Side-chain preferences of a minibinder modelled against Imm1

The starting design is a helical minibinder of 70 residues that lays its first helix across the strands of immunity protein Imm1 from Pedobacter. All structures and binding outcomes described here are computed, not measured.

Target sequence: MKLYFDHWNKNRDEGSEIEINSTNVNDIPSYLKRLNQKEFTQISINEKNSSLMIGGGNKSYVCTFIVGDNEQYFNLVNVKNNSNDDVEVVTGGQGGIFEQRIVVELPLALEAMQYYILNGEKKPELVWDED

Starting binder: MRRRLRRRIRRYLYFQLRARPKPPDDDALDFAFDLLDILDEDGDDEEVRELKEKIRELIRRYEEVKEEEQ

Structure prediction before any mutation:
């Protein structure tokens, strides 16, 4: 299981990849928490047949679970938000406009990430919407 | 190594195409064109062609939003 994180310097992504293991697993949440929609805008946690990708930072995150060789994508749903407003989120170093329904705050993004690190799966108590 | 690069590009493209684009800065356009060049060097198979078409779609969307801003 590997963590990728980005690091933008103008048009260059100087990000890196690290192995997740028993010596560093408790430090992995810090990579999500440092996302700031500027130079740190995206992480992914990768296994052989699945991944969890999280973009954004500060108060706005988009969390996508991916199964197979990028054939199925599932977005984490913000079930407490009935607004139809759009939200600007920087992912992959570039700003985009997402519907607020798939934009979550840090606690929910953390919950999805921690479950995925332990189990390699979507957390079943959370709501996911297939794209 | 080649598979990891293509996977990173595909995931980058997912977010960029999933969102409605904002007007890009020059750095965003430069990065998109650089991805086309990187993919040309990586191969000429069906996956490379698919990824390049997604990048061309992203560039088309960027150009449309730039025109609307003006």
């Amino acid at each position: 299981m590997k963590l990728y994180f980005d690091h933008w310097n103008k048009n260059r992504d100087e990000g890196s990849e690290i192995e997740i293991n028993s010596t560093n697993v408790n430090d992995i949440p810090s990579y999500l928490k440092r996302l700031n929609q500027k130079e740190f805008t995206q992480i992914s946690i990768n296994e052989k047949n699945s991944s969890l990708m999280i973009g954004g930072g500060n108060k706005s995150y988009v969390c996508t679970f991916i199964v197979g060789d990028n054939e199925q994508y599932f977005n984490l749903v913000n079930v407490k938000n009935n607004s139809n407003d759009d939200v600007e989120v920087v992912t992959g170093g570039q700003g985009g406009i997402f519907e607020q329904r798939i934009v979550v705050e840090l606690p929910l993004a953390l919950e999805a990430m921690q479950y995925y690190i332990l189990n390699g799966e979507k957390k079943p108590e959370l709501v996911w919407d297939e794209d | 190594m080649r598979r990891r690069l293509r996977r990173r590009i595909r995931r980058y493209l997912y977010f960029q195409l999933r969102a409605r684009p904002k007007p890009p800065d020059d750095d965003a356009l430069d990065f998109a064109f650089d991805l086309l060049d990187i993919l040309d060097e990586d191969g000429d198979d069906e996956e490379v062609r698919e990824l390049k078409e997604k990048i061309r779609e992203l560039i088309r969307r960027y150009e449309e939003v730039k025109e609307e801003e003006q």

Along helix 1, binder Arg11, Tyr14 and Phe15 gather around target Met53, while binder Arg18 pairs with target Glu99 and Asp131. The following loop runs beside target residues 94 to 98, and helix 2 reaches the target loop bearing Trp8, Lys10 and Asn11. Each mutant carries swaps in the binder and is compared with the baseline, the best design up to that point.

P23Y+F31Y leaves computed binding about the same, and neither swap is kept. In the loop, Tyr23 only grazes target Gln94, as the proline does, and on helix 2 Tyr31 takes over the phenylalanine's contact with target Trp8. Binder Tyr12 now also meets Trp8, but binder Arg11 loses a hydrogen bond to target Asn46.

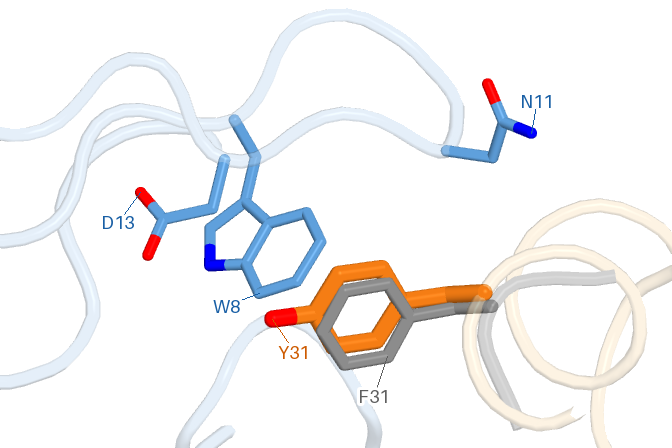
F31Y is shown with the old side chain in gray, the new one in orange, and target Trp8, Asn11 and Asp13 in blue. Each close-up shows one of several predicted models, with close polar atoms joined by dashes; the text counts only contacts that most of the models share.

R11K+A19L is predicted to impair binding severely. In the baseline, Arg11 hydrogen bonds to target Asn46 and Ser51 and lies against Met53 and Ile66, while loop residue Ala19 rests on target Gly96 and Phe98. The mutant cannot be placed reliably. Lysine offers fewer hydrogen bonds and leucine needs more room, so either swap could be responsible.

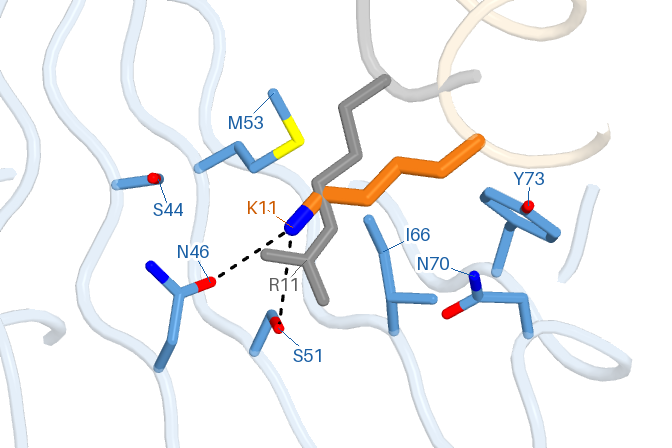
R11K is shown among target Asn46, Ser51, Met53 and Ile66.

With P24K, computed binding goes down. The loop proline only brushes target Gln94, whereas the lysine reaches target Val90, and binder Lys22 gains a backbone hydrogen bond to target Gly95. These contacts do not explain the decline, although proline's rigidity may help shape the loop.

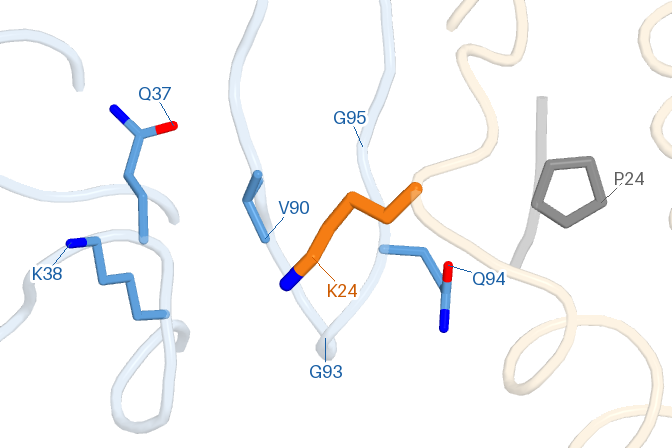
P24K is shown near target Val90, Gln94 and Gly95, with the old binder laid onto the new pose.

A19S is computed to be unfavorable. Serine keeps alanine's contacts with target Gly96 and Phe98 and adds Ile97, while binder Arg10 and Asp30 lose touch with target Asn70 and Asn11, respectively. One possible cost is a hydroxyl shielded from water without a hydrogen-bonding partner on the target.

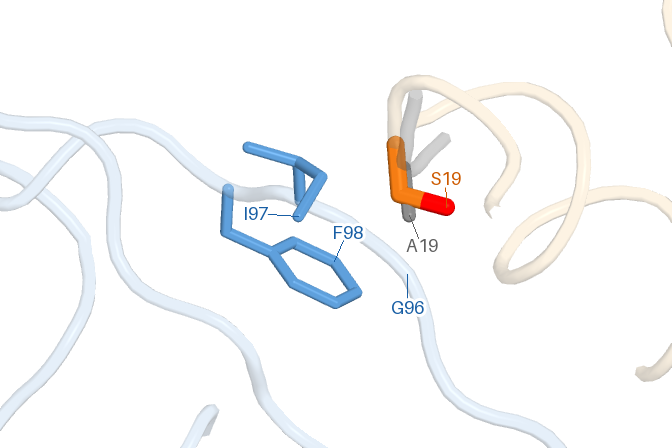
A19S is shown beside target Gly96, Ile97 and Phe98.

The single mutant F31Y is predicted to bind more tightly and becomes the baseline. Both rings lean on target Trp8, so the contacts give no clear reason, though a hydroxyl may suit this partly polar loop. The result suggests that P23Y offsets the benefit in the earlier pair.

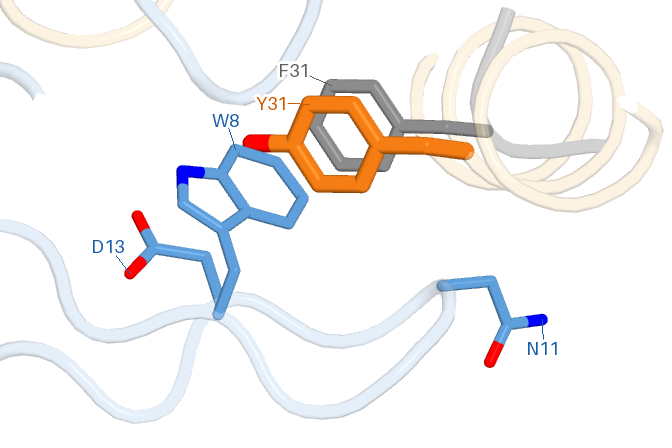
F31Y is shown with target Trp8, Asn11 and Asp13.

R18K lowers computed binding. Arginine forms salt bridges with both target Glu99 and Asp131; lysine keeps only the Asp131 bridge and adds a contact with target Phe98. The bridge from binder Arg8 to target Asp13 also disappears. Arginine's longer reach and broad guanidinium group probably serve the paired acids better.

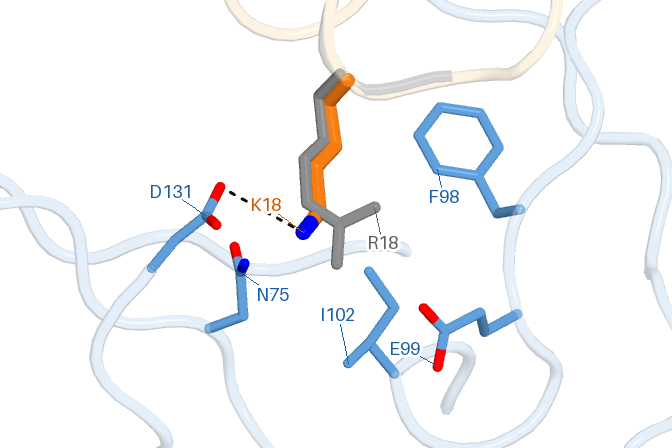
R18K is shown near target Phe98, Glu99 and Asp131.

The Y31N mutant is predicted to bind more weakly, so Tyr31 stays. Asparagine still touches target Trp8, and binder Asp34 gains a hydrogen bond to target Asn11, but binder Phe15 parts from target Phe98 and the Arg8 salt bridge is lost. A small amide presumably covers the tryptophan less well than an aromatic ring.

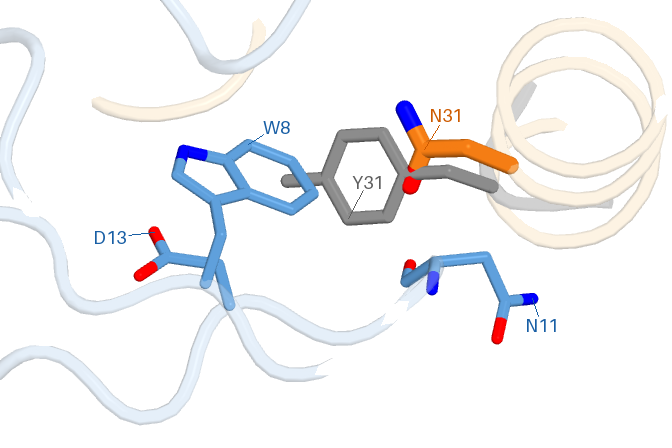
Y31N is shown beside target Trp8, Asn11 and Asp13.

Y62W is computed to be favorable and joins F31Y in the baseline. From helix 3, tyrosine scarcely reaches target Gln94, whereas tryptophan settles against it. Binder Lys22 also gains a backbone hydrogen bond to that glutamine. The larger ring appears to close a gap at this part of the interface.

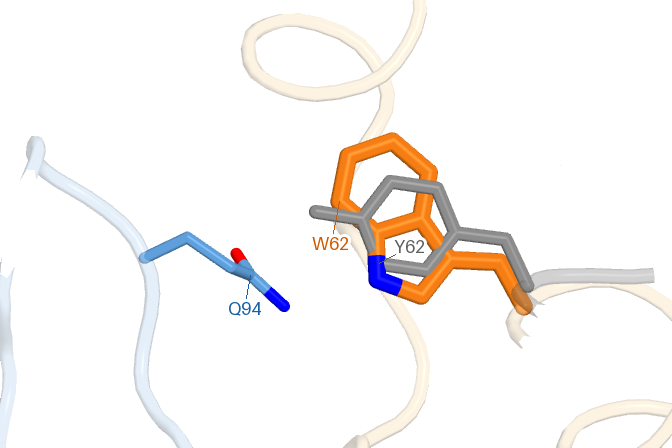
Y62W is shown with target Gln94.

Computed binding falls sharply with Y12D. The helix 1 tyrosine lies over target Gly92, while the aspartate instead meets target Trp8 and Asp13, bringing two negative charges together. Binder Arg11 also loses its hydrogen bond to target Ser51. Repulsion and the loss of a flat ring over the glycine are both plausible causes.

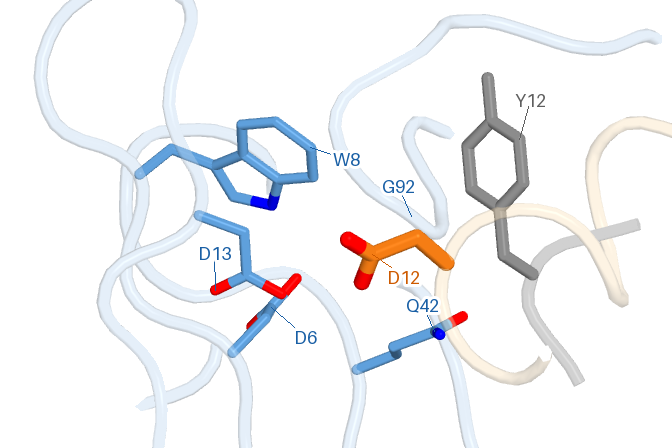
Y12D is shown among target Trp8, Asp13 and Gly92.

R8K+D27N makes no appreciable difference to predicted binding and is not adopted. On helix 1, Lys8 reproduces arginine's contact with target Tyr4 and its salt bridge to Asp13. On helix 2, Asn27 sits against target Lys10 and Asn11 just as aspartate does. Both swaps seem conservative in these surroundings.

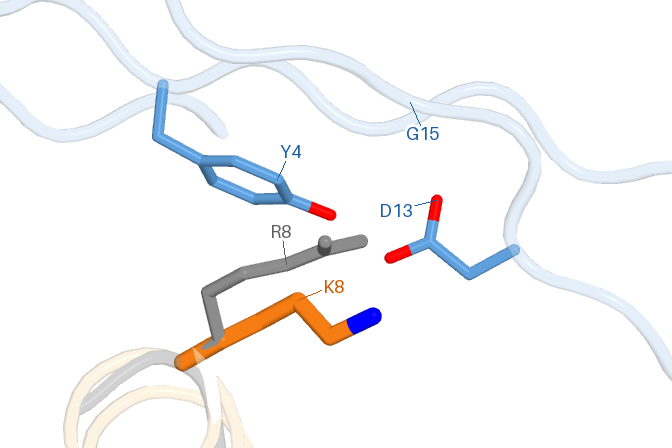
R8K is shown with target Tyr4, Asp13 and Gly15.

R7D+Y31N is predicted to impair binding. Arg7 on helix 1 contacts target Asn46, but aspartate there merely skims target Asn70. Tyr31, which touches target Trp8 and Asp13 in this baseline, gives way to an asparagine touching Trp8 and Asn11. Because Y31N is already unfavorable alone, the effect of R7D remains uncertain.

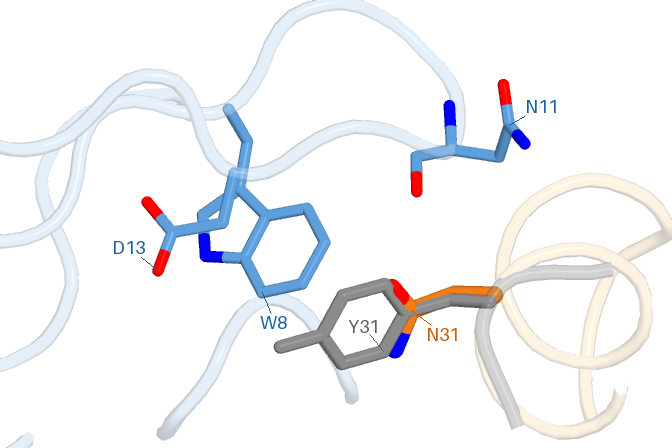
Y31N is shown near target Trp8, Asn11 and Asp13.

For Y14F, computed binding goes down. The ring stays against target Met53, Thr64 and Tyr73 and adds Ile66, but the hydrogen bonds to target Asn75 and Asp131 vanish with the hydroxyl. Nearby, binder Arg11 trades its hydrogen bond to target Ser51 for one to Ser44. The site seems to reward a ring with a polar tip.

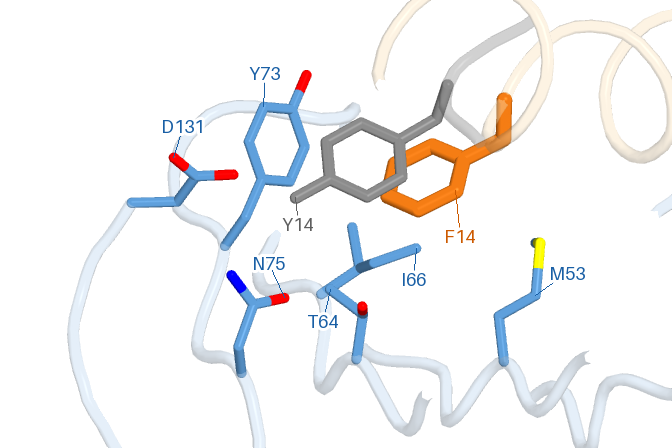
Y14F is shown among target Met53, Thr64, Tyr73, Asn75 and Asp131.

With D25T+D27N, computed binding goes up, and both swaps enter the baseline. Loop residue Asp25 hardly meets target Gln94, whereas Thr25 makes a backbone hydrogen bond with it, and binder Gln16 gains a hydrogen bond to the Gln94 backbone. Position 27 keeps its contacts with target Lys10 and Asn11. The new bonds point toward position 25, but this pair alone cannot separate the swaps.

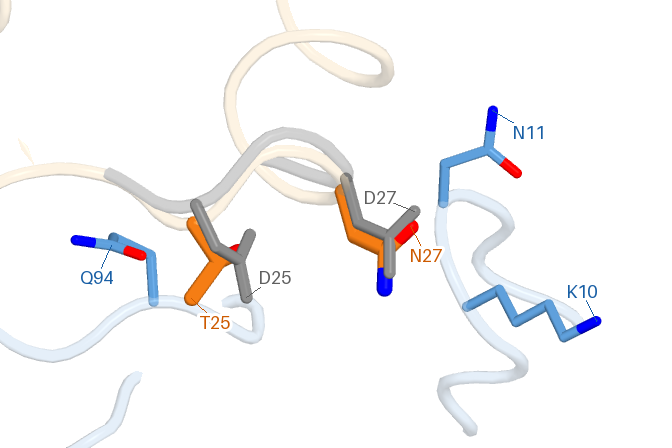
D25T and D27N are shown with target Lys10, Asn11 and Gln94.

K22V is computed to be roughly neutral, and the baseline keeps its lysine. Valine preserves the loop's contacts with target Gly95 and Ile97 but gives up the salt bridge to Glu88 and the backbone hydrogen bond to Gln94. Those polar links may contribute little overall, or valine may compensate through its fit against the isoleucine.

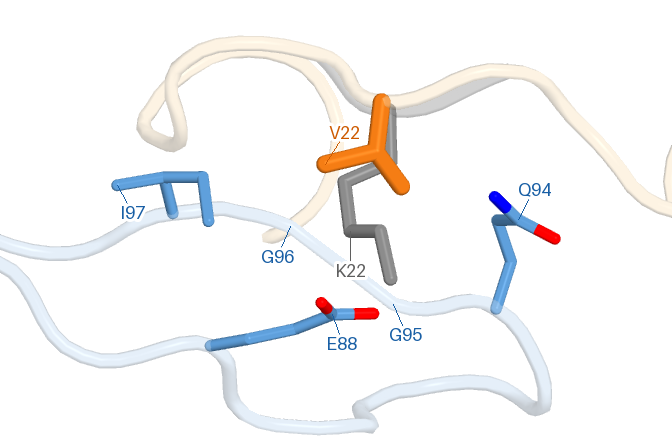
K22V is shown beside target Glu88, Gln94, Gly95 and Ile97.

The R18E mutant is predicted to bind far more weakly. No dependable pose emerges, so its contacts are unknown. The swap puts an acid where arginine bridges target Glu99 and Asp131, making repulsion a likely cause. This fits the milder decline with lysine, which retains the positive charge.

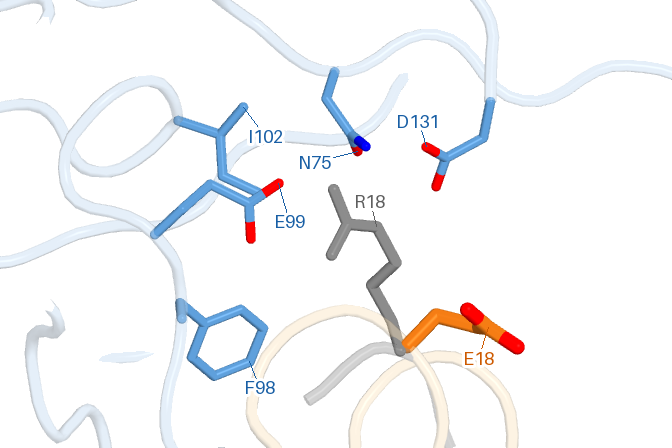
R18E is shown near target Glu99 and Asp131, with the mutant laid onto the earlier design's pose.

The reversion N27D leaves computed binding essentially level, and Asn27 remains. Either residue rests against target Lys10 and Asn11. Since this mutant retains Thr25 and fares about as well, D25T probably accounts for the gain from the earlier pair.

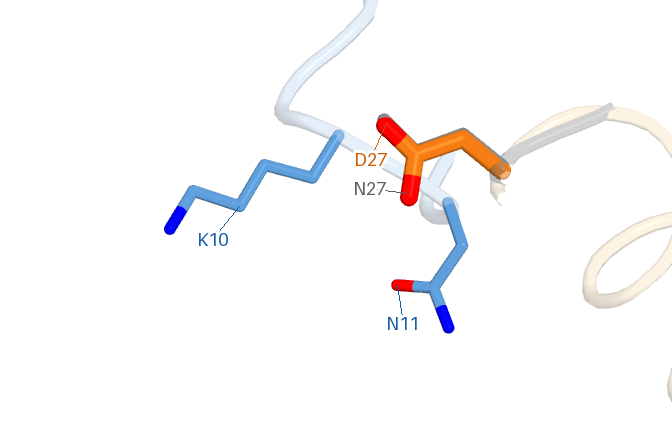
N27D is shown with target Lys10 and Asn11.

A19I is computed to be strongly unfavorable. Alanine's methyl group fits against target Gly96 and Phe98, while the isoleucine mutant has no trustworthy placement. A bulky side chain probably cannot fit so near the target backbone. Leucine may pose the same problem in R11K+A19L, which leaves the effect of R11K unresolved.

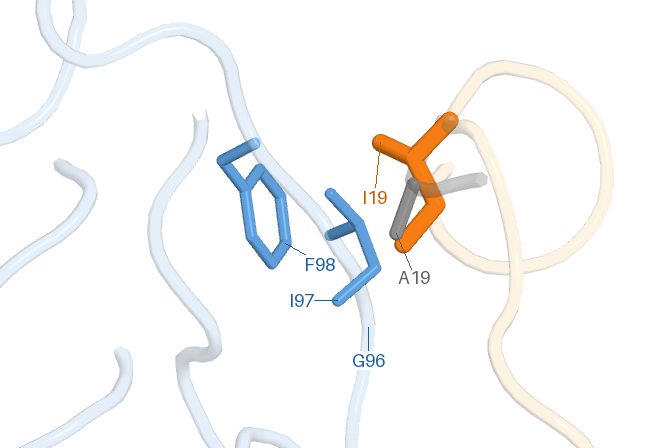
A19I is shown beside target Gly96, Ile97 and Phe98.

Predicted binding hardly moves with R4E, and the swap is not kept. Near the start of helix 1, Arg4 forms a salt bridge with target Glu17. Glutamate stays close to that acid but finds a new partner in target Lys2. With both charges available, one pairing may roughly replace the other.

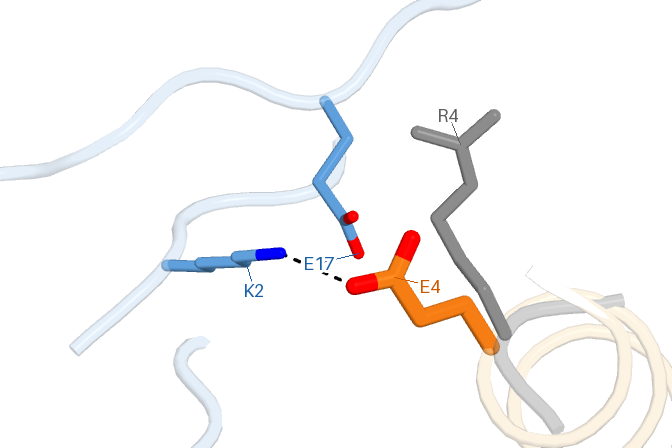
R4E is shown with target Lys2 and Glu17.

The best design overall carries D25T+D27N+F31Y+Y62W. It is predicted to bind far more tightly than the starting design, and its interface is modelled with confidence.

Final binder: MRRRLRRRIRRYLYFQLRARPKPPTDNALDYAFDLLDILDEDGDDEEVRELKEKIRELIRRWEEVKEEEQ

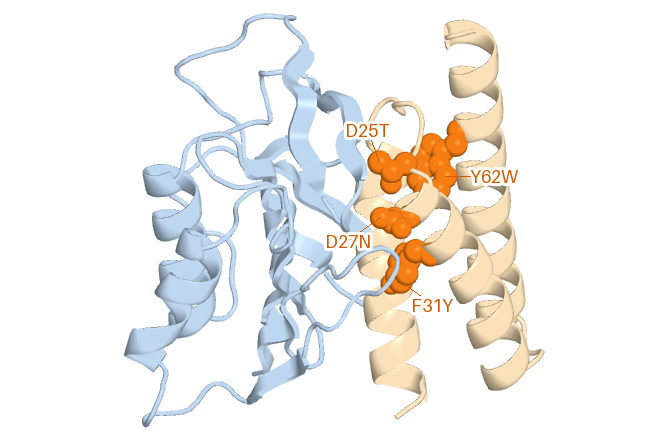
The final complex is shown with the target in pale blue, the binder in pale orange, and side chains that differ from the start as orange spheres.

Against Imm1, the predictions favor a binder whose first helix offers tyrosine at position 12 over target Gly92, tyrosine at 14 with its hydroxyl toward target Asp131, and arginine at 18 spanning target Glu99 and Asp131. Binder Arg11, Phe15 and Arg20 are also closely engaged in the model, though no mutant isolates their roles. In the loop, the predictions prefer a small nonpolar alanine at 19 and proline over lysine at 24.

Beyond this core, they favor tyrosine at 31 against target Trp8, together with tryptophan at 62 and probably threonine at 25 around target Gln94. Binder positions 4, 8, 22 and 27 tolerate the alternatives tried. Computed binding suffers when position 14 loses its hydroxyl or 31 its ring, and the changes most to avoid are an acid at 12 or 18 and a bulky side chain at 19.